Client: My target is a DUF4333 domain-containing protein from Actinomycetes, possibly just one domain of it: MSADSLEDQLADALEKDVGQRPDKVECSGDLEGEVGAEQRCSLTAGPDELGVDVTVTEVDGTDVDFDYVVDQMP

The starting design is an antibody Fv: VH: QVQLQESGGGLVQPRGSLKLSCAASGFTFSDYEANWVRQAPGKGLEWVARIDIKLKGYATYYADSVRDRFTISRDDSQSMLYLQMNNLKTEDTGIYYCVRYNKKEVLVYWGQGTTLTVSS VL: DIQLTQSPSSLAVSAGEKVTMNCKSSQNLKRLLLNQDLLAWYRQKPGQSPKLLIYWASTRASGVPDRFTGSGSGTDFTLTISSVQAEDLAVYYCKQYRNPDTFGGGTKLEIK

The predicted pose of the binder on its target:
Amino acid sequence: MSADSLEDQLADALEKDVGQRPDKVECSGDLEGEVGAEQRCSLTAGPDELGVDVTVTEVDGTDVDFDYVVDQMP
Amino acid sequence: QVQLQESGGGLVQPRGSLKLSCAASGFTFSDYEANWVRQAPGKGLEWVARIDIKLKGYATYYADSVRDRFTISRDDSQSMLYLQMNNLKTEDTGIYYCVRYNKKEVLVYWGQGTTLTVSS
Amino acid sequence: DIQLTQSPSSLAVSAGEKVTMNCKSSQNLKRLLLNQDLLAWYRQKPGQSPKLLIYWASTRASGVPDRFTGSGSGTDFTLTISSVQAEDLAVYYCKQYRNPDTFGGGTKLEIK
């Protein structure tokens, strides 16, 4: 999955999951189509900027499913 | 596993300069923002500075108490964090910690600290 | 910078007693995205580096005993220790991580 596609899909997932679409998503690179593959991304929403880790959970042919975990910076 | 080792502390006169280092190991340092936190003798914790990752343009942030005197920097190829401290004051005396968050395990990693003493 | 005011500055209690300490922020700490309060509690035992206890105001970090409870929202936050033990002798700090980071002045807990 290309970085551009991952950025769009992550934005879509956030909008679906929490009812808000980030202003900007930037990912460090492509996401490999292999379960357990990881990628690092950044989100911007208003005054807030967040890091996110993405992990592939399922691969079904060309379809790649992922989970994401937003940075916890306590 | 994850280790943060500060160095470069010492005794410095007021208005002097000193550079602190933090060597990171056991993780991919370039993936994480990095922080300095200090603690004056017998006092509370004070966050000092943060530097973000390359994706974020290595953005830097400073506490008001150190702005324009301290410069945070990093060398991702060597897994090193730095703090250049100029125009030092007696109130800068304390233990300086290198701090990183673990996003996957929800843990915060602290170094052992290095001591700066600013005294005439 | 966002200021955090902790109270009391110190207290002493007997083992088994309940303690409550407070942290007040000069600004609202609730993040618009995900609607989370960006307030953490740290414990620093004598001679040790600080250890994270609570994040998102009320979520207990891994390995932290159930007797530690964080509560509050927005600008007013509380850490409660339901049955204080001897090893809880420490200074407790709240920390905001909304913009950028600030610690409170600390609450020193002593065990009689």

How does it sit on the target?

Consultant: The predictions give it no reliable placement. All structures and binding changes here are computed, and none is confirmed by measurement. Numbering runs sequentially along each chain, with HC and LC marking the antibody's heavy and light chains. Each candidate is compared with the parent sequence, the best design so far.

Client: What about HC Asp31Tyr with LC Leu33His and Trp56Ser?

Consultant: This candidate is predicted to bind worse. The mutations lie in CDR-H1, CDR-L1 and CDR-L2, but with neither design docked reliably, contacts cannot explain the result.

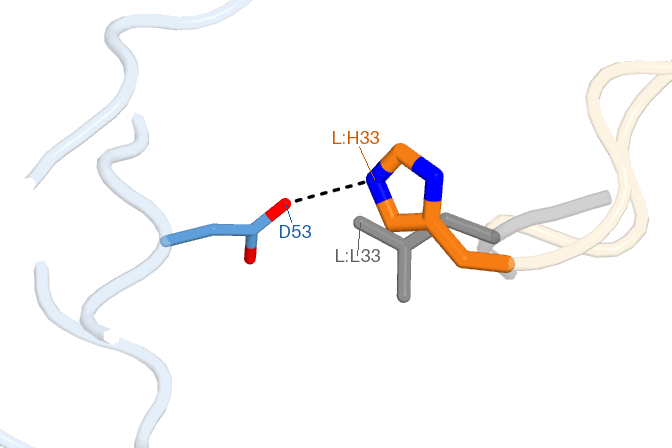
LC Leu33His in superposed models, with the old side chain gray, the new one orange and target Asp53 blue. In every panel, a dashed line is a polar contact in that particular model; the description keeps to bonds found in a majority of the models.

Client: And HC Tyr101Phe with LC Leu32Phe and Tyr55Asn?

Consultant: They are predicted to be deleterious. Removing a hydroxyl in CDR-H3, enlarging a CDR-L1 side chain and shrinking a framework one still leaves no dependable pose to interpret.

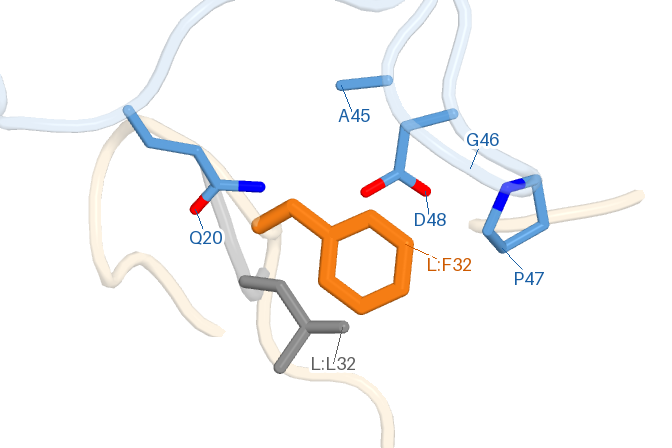
LC Leu32Phe with target Gln20, Ala45 and Asp48.

Client: Suppose HC Lys56His joins LC Lys95Met, Tyr97Thr and Arg98Ser?

Consultant: Predicted binding is worse. Positive charge is stripped from CDR-H2 and CDR-L3, along with an aromatic ring, and the placement remains uncertain. The starting design stays.

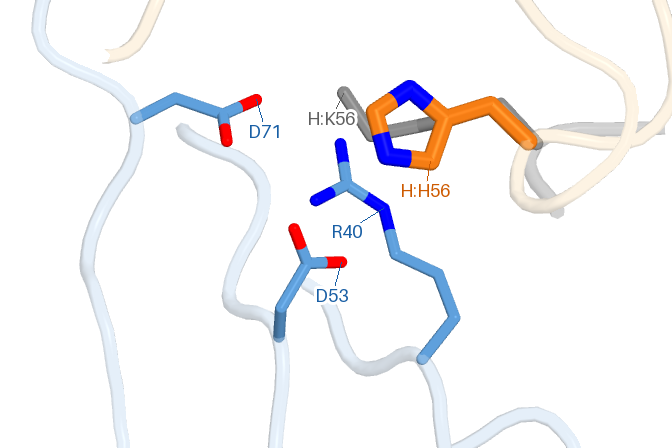
HC Lys56His with target Arg40, Asp53 and Asp71, in superposed models.

Client: How about HC Phe29Tyr and Tyr32Gln with LC Leu33Phe?

Consultant: That candidate is predicted to bind better and becomes the parent sequence. A credible pose emerges, with LC Phe33 of CDR-L1 nestled against target Leu14, Val18, Gln20, Pro22, Leu43, Ala45 and Leu50. A broad ring plausibly suits this mostly hydrophobic patch. The CDR-H1 mutations make no consistent contact, though they may contribute indirectly.

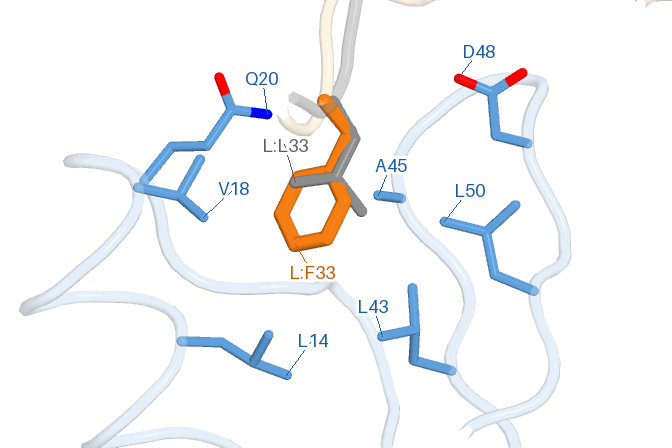
LC Leu33Phe with target Leu14, Val18, Leu43 and Leu50.

Client: What do HC Val108Pro and LC Phe33Val do?

Consultant: The pair is predicted to be deleterious, and the pose becomes unreliable. Valine probably covers less of the patch than the ring does. Proline could also distort CDR-H3, where HC Val108 only grazes target Pro74.

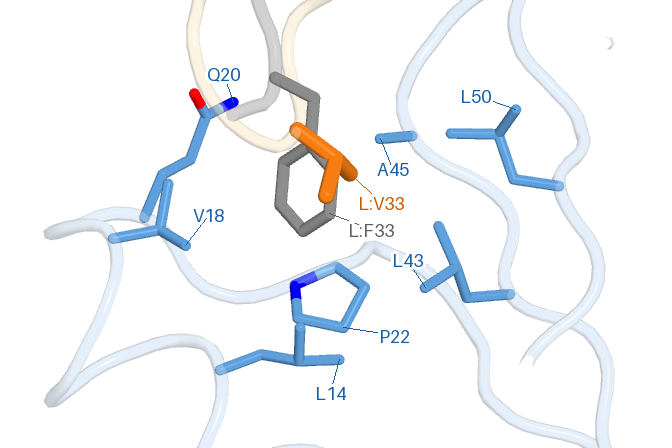
LC Phe33Val with target Leu14, Val18, Pro22 and Leu43.

Client: Take HC Glu33Ser, Tyr101Ile and Lys104Glu with LC Leu34Trp.

Consultant: It is predicted to bind far worse, with no clear placement. In the parent sequence, HC Lys104 forms a salt bridge with target Glu38, which glutamate would likely repel. HC Glu33 and Tyr101 rest on target Met73, and LC Leu34 on target Val18 and Val70, so packing may suffer too.

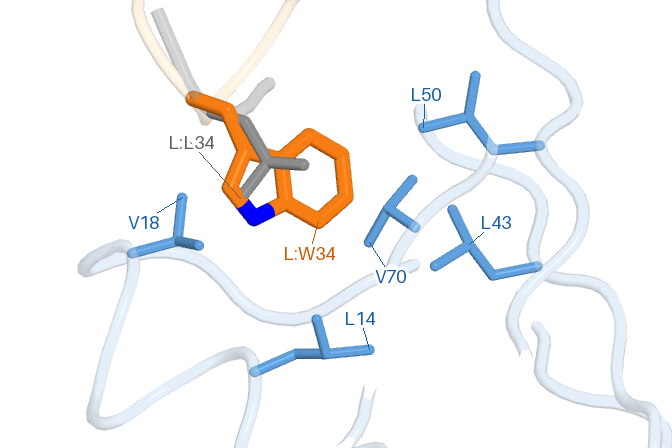
LC Leu34Trp with target Val18, Leu50 and Val70, in superposed models.

Client: And HC Lys103Thr with LC Arg31Leu and Phe33Leu?

Consultant: These are predicted to be neutral, so the parent sequence stays. LC Leu33 retains only target Gln20 and Ala45, while LC Leu31 keeps arginine's packing against target Asp48 and Leu50. In CDR-H3, threonine gives up a salt bridge to target Asp71 but escapes the like charge of target Arg40. Gains and losses may cancel.

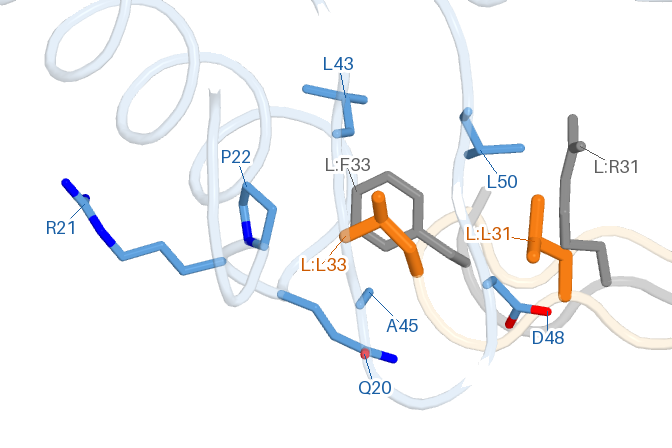
LC Phe33Leu and Arg31Leu with target Gln20, Ala45, Asp48 and Leu50.

Client: What about Glu33Trp, Lys56Asn and Lys103Pro, all in HC?

Consultant: Predicted binding is about the same. Both lysines surrender salt bridges to target Asp71, but their proximity to target Arg40 may have offset that attraction anyway. HC Pro103 still packs against Asp71, and HC Trp33 keeps the contact with target Met73 without placing an acid near Asp71.

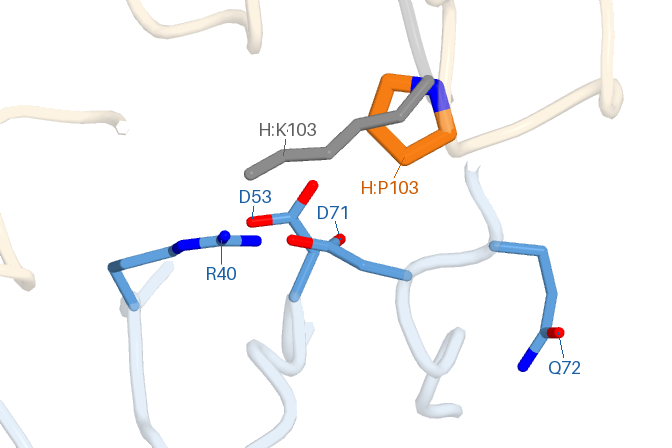
HC Lys103Pro with target Arg40, Asp53 and Asp71.

Client: Next, HC Tyr101Ile and Val108Ile with LC Arg31Lys and Arg98Pro?

Consultant: The combination is predicted to be deleterious and docks unreliably. Proline cannot reproduce the salt bridge from LC Arg98 to target Asp48, and isoleucine replaces the HC Tyr101 ring lying on target Met73 and Pro74. Either could matter, but neither is isolated.

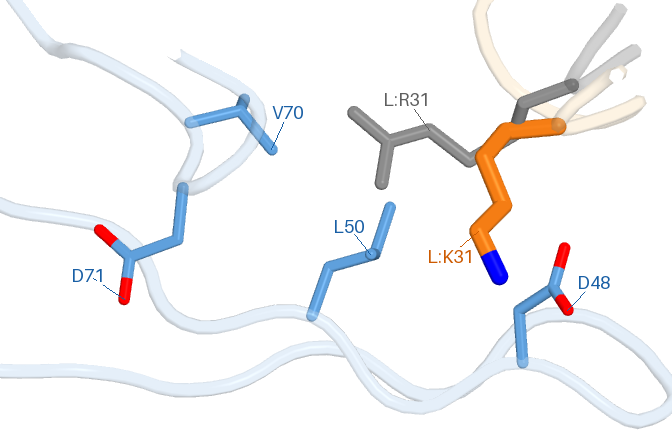
LC Arg31Lys with target Asp48, Leu50 and Val70.

Client: How do HC Tyr101Phe, Lys103Phe and Leu107Lys fare with LC Phe33Leu?

Consultant: They are predicted to bind worse, without a trustworthy pose. The LC ring leaves its patch, and HC 103 can no longer pair with target Asp71. HC Leu107 has no stable contact to lose. Phe33Leu also appears in a neutral candidate, so its companions seem to matter.

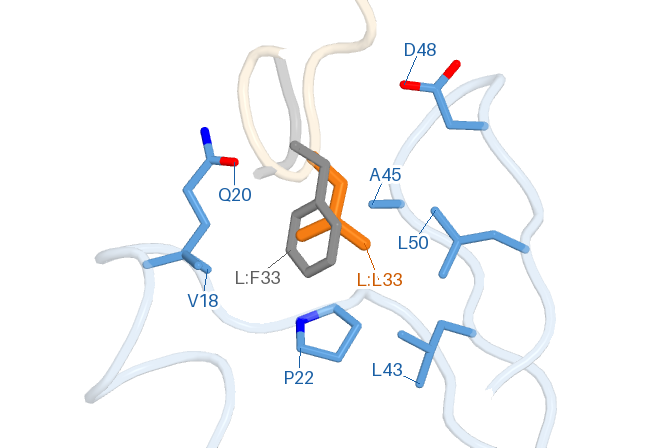
LC Phe33Leu with target Val18, Pro22, Leu43 and Ala45.

Client: What if LC takes Arg31Lys and Phe33Trp?

Consultant: Far worse binding is predicted, and the placement becomes uncertain. Tryptophan may be too bulky for the patch that phenylalanine fills. Lysine keeps the charge but changes the shape against target Asp48 and Leu50, so it may share responsibility.

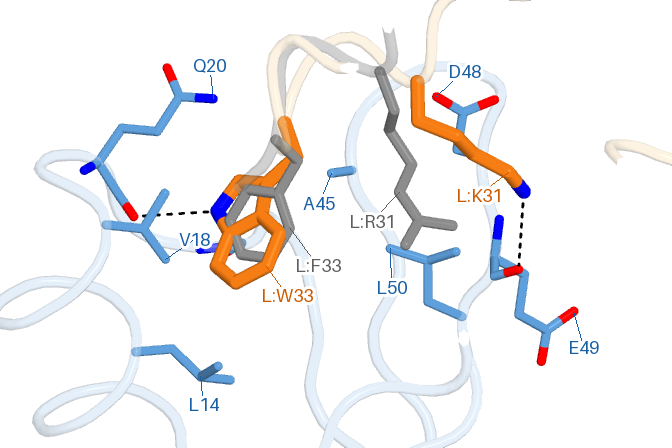
LC Phe33Trp and Arg31Lys with target Leu14, Val18, Asp48 and Leu50.

Client: And HC Lys56Arg, Tyr101Arg and Val108Ser with LC Arg98Lys?

Consultant: The set is predicted to be neutral. HC Arg56 leaves target Asp71 to hydrogen-bond with target Ser42 and the Leu50 backbone. HC Arg101 takes over the Asp71 salt bridge from HC Lys103, inheriting the proximity to target Arg40. LC Lys98 loses target Asp48. It looks like an even trade, and the parent sequence stays.

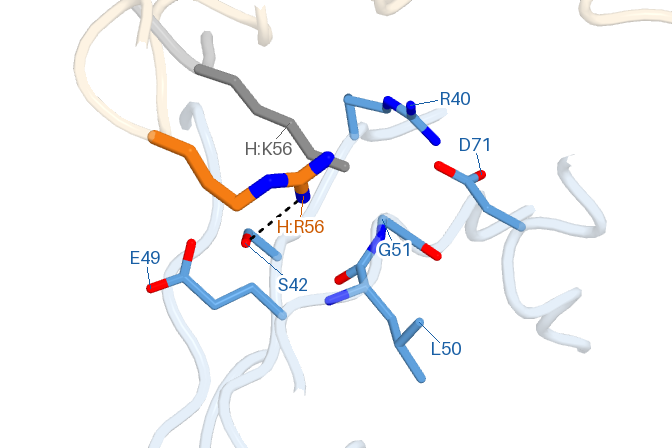
HC Lys56Arg with target Ser42, Glu49 and Leu50.

Client: What about LC Arg31Tyr and Arg98Lys?

Consultant: This pair is predicted to bind worse and has no dependable pose. Both arginines touch target Asp48. Tyrosine may fit poorly there, and lysine again may miss the salt bridge, this time without new HC contacts to compensate.

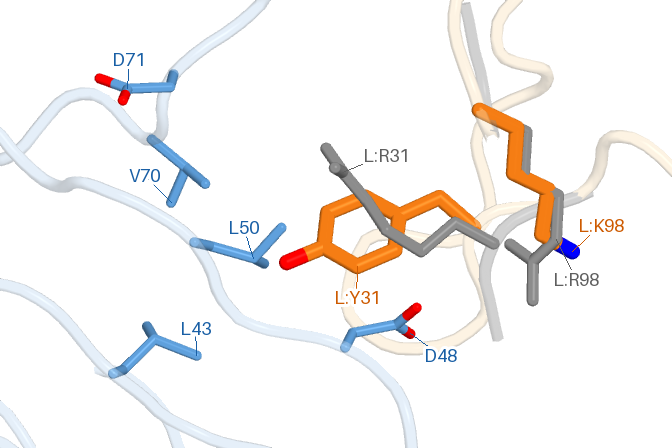
LC Arg31Tyr and Arg98Lys with target Asp48 and Leu50, in superposed models.

Client: And HC Lys103Thr with LC Tyr97Phe?

Consultant: They are predicted to be deleterious, leaving the docking unclear. Threonine forfeits the salt bridge to target Asp71, while CDR-L3 loses a hydroxyl from the ring against target Met73 and Pro74. Since Lys103Thr is tolerated in other company, the contacts offer no firm explanation.

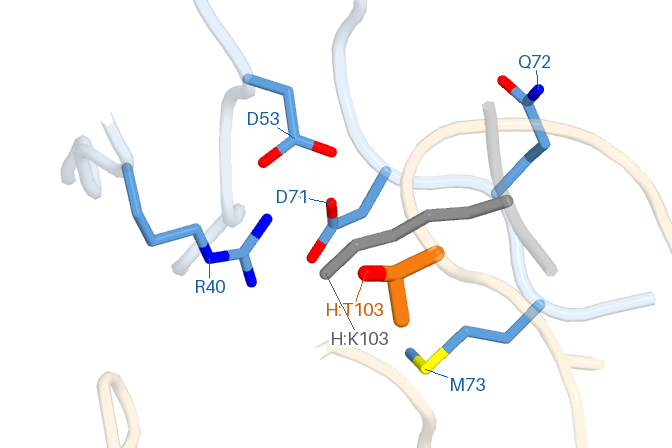
HC Lys103Thr with target Arg40 and Asp71, in superposed models.

Client: How about LC Arg31Ile and Leu38Pro?

Consultant: This candidate is predicted to bind far better and becomes the parent sequence. LC Ile31 packs against target Leu50 and lets go of Asp48, while LC Leu34 shifts from target Val18 to Leu50. A branched hydrocarbon plausibly suits that leucine. Like the residue it replaces, LC Pro38 makes no consistent contact, but it may stiffen CDR-L1. The credit cannot be divided.

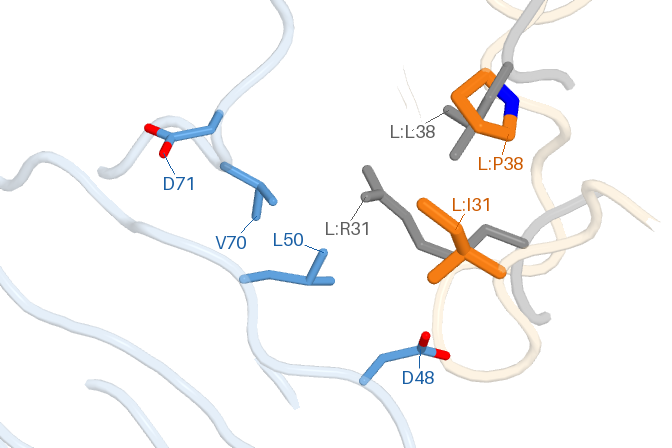
LC Arg31Ile and Leu38Pro with target Asp48, Leu50 and Val70.

Client: What follows from LC Phe33Met, Ala40Gly, Tyr97Ile and Arg98Met?

Consultant: The candidate is predicted to bind far worse. LC Met33 keeps most of the patch but misses target Val18. LC Gly40 and Ile97 both lose target Pro74, and uncharged LC Met98 merely brushes target Asp48. New packing elsewhere on target Met73 and Pro74 apparently cannot compensate.

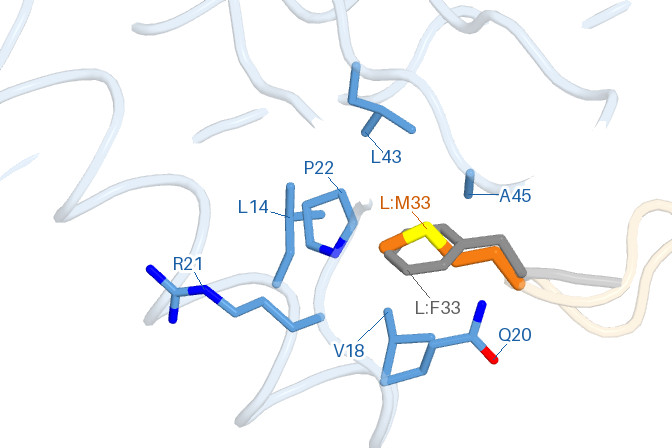
LC Phe33Met with target Leu14, Val18, Pro22 and Leu43.

Client: Consider HC Ile53Leu and Lys104Arg with LC Leu32Ile and Tyr97Val.

Consultant: These are predicted to be beneficial, and all are carried forward. HC Arg104 keeps the salt bridge to target Glu38 and adds one to Asp53, plausibly because its broad charged tip can span both. LC Val97 keeps target Met73 but releases Pro74. LC Ile31 and Pro38 now reach Met73 as HC Glu33 and Tyr101 leave it. HC 53 and LC 32 remain marginal contacts, and no single mutation is shown to be responsible.

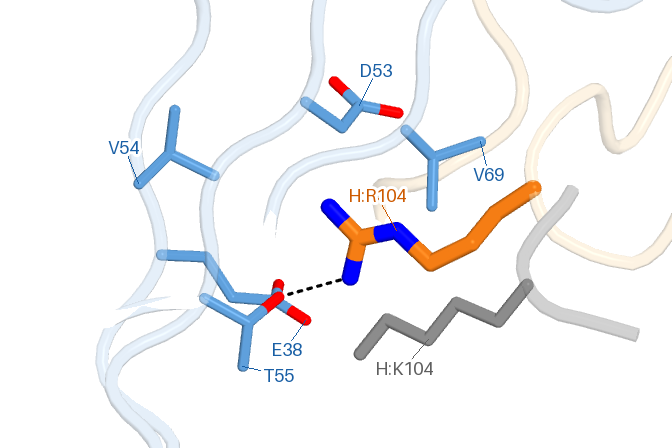
HC Lys104Arg with target Glu38 and Asp53.

Client: And HC Ser30Gly with Glu33Gln?

Consultant: Predicted binding is essentially unchanged, so the parent sequence stays. Neither CDR-H1 position holds a contact before or after. HC Arg104 loses its salt bridge to target Asp53, which suggests that link is not decisive.

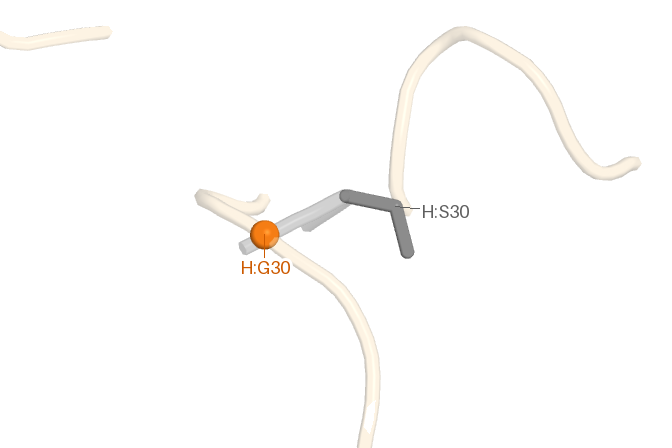
HC Ser30Gly in superposed models, with no target residue close enough to draw.

Client: Which design is best overall?

Consultant: The one carrying HC Phe29Tyr, Tyr32Gln, Ile53Leu and Lys104Arg with LC Arg31Ile, Leu32Ile, Leu33Phe, Leu38Pro and Tyr97Val. It is predicted to bind far better than the start, with moderate confidence in its interface.

Its sequence is: VH: QVQLQESGGGLVQPRGSLKLSCAASGFTYSDQEANWVRQAPGKGLEWVARIDLKLKGYATYYADSVRDRFTISRDDSQSMLYLQMNNLKTEDTGIYYCVRYNKREVLVYWGQGTTLTVSS VL: DIQLTQSPSSLAVSAGEKVTMNCKSSQNLKIIFLNQDPLAWYRQKPGQSPKLLIYWASTRASGVPDRFTGSGSGTDFTLTISSVQAEDLAVYYCKQVRNPDTFGGGTKLEIK

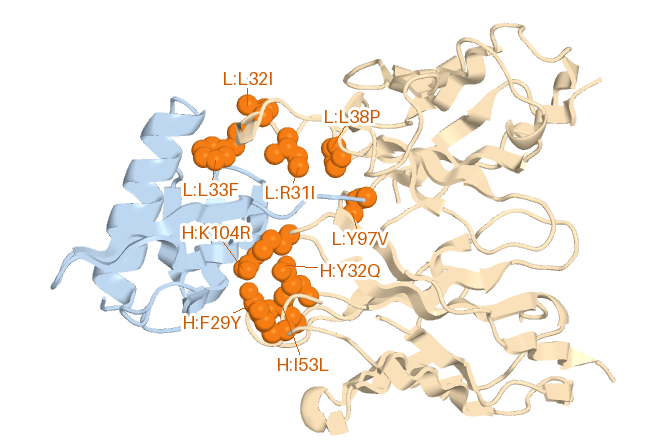
The whole final complex, with the target pale blue, the binder pale orange and side chains differing from the start as orange spheres.

Client: So what does this target want from a binder?

Consultant: The predictions favor hydrophobic packing in two areas. One takes phenylalanine at LC 33, against target Leu14, Val18, Pro22, Leu43 and Ala45, with aliphatic LC Ile31 and Leu34 on Leu50. The other surrounds target Met73 and Pro74, using compact LC Pro38, Ala40 and Val97, HC Val106 and Val108, and the rings of LC Trp56 and HC Tyr101.

They also favor arginine at HC 104, facing target Glu38 and Asp53, and at LC 98, facing target Asp48. Hydrogen bonds run from HC Gln32 to target Arg40, LC Trp56 to target Gln72, and LC Lys95 to the target's Pro74 backbone. Positive charge at HC 56 and 103 looks dispensable, perhaps because target Arg40 sits near Asp71.

The predictions argue against an acid at HC 104, dropping the charge at LC 98, lysine or tyrosine at LC 31, and replacing LC Phe33, although leucine there is tolerated in one combination. These preferences are all inferred from mutations made together.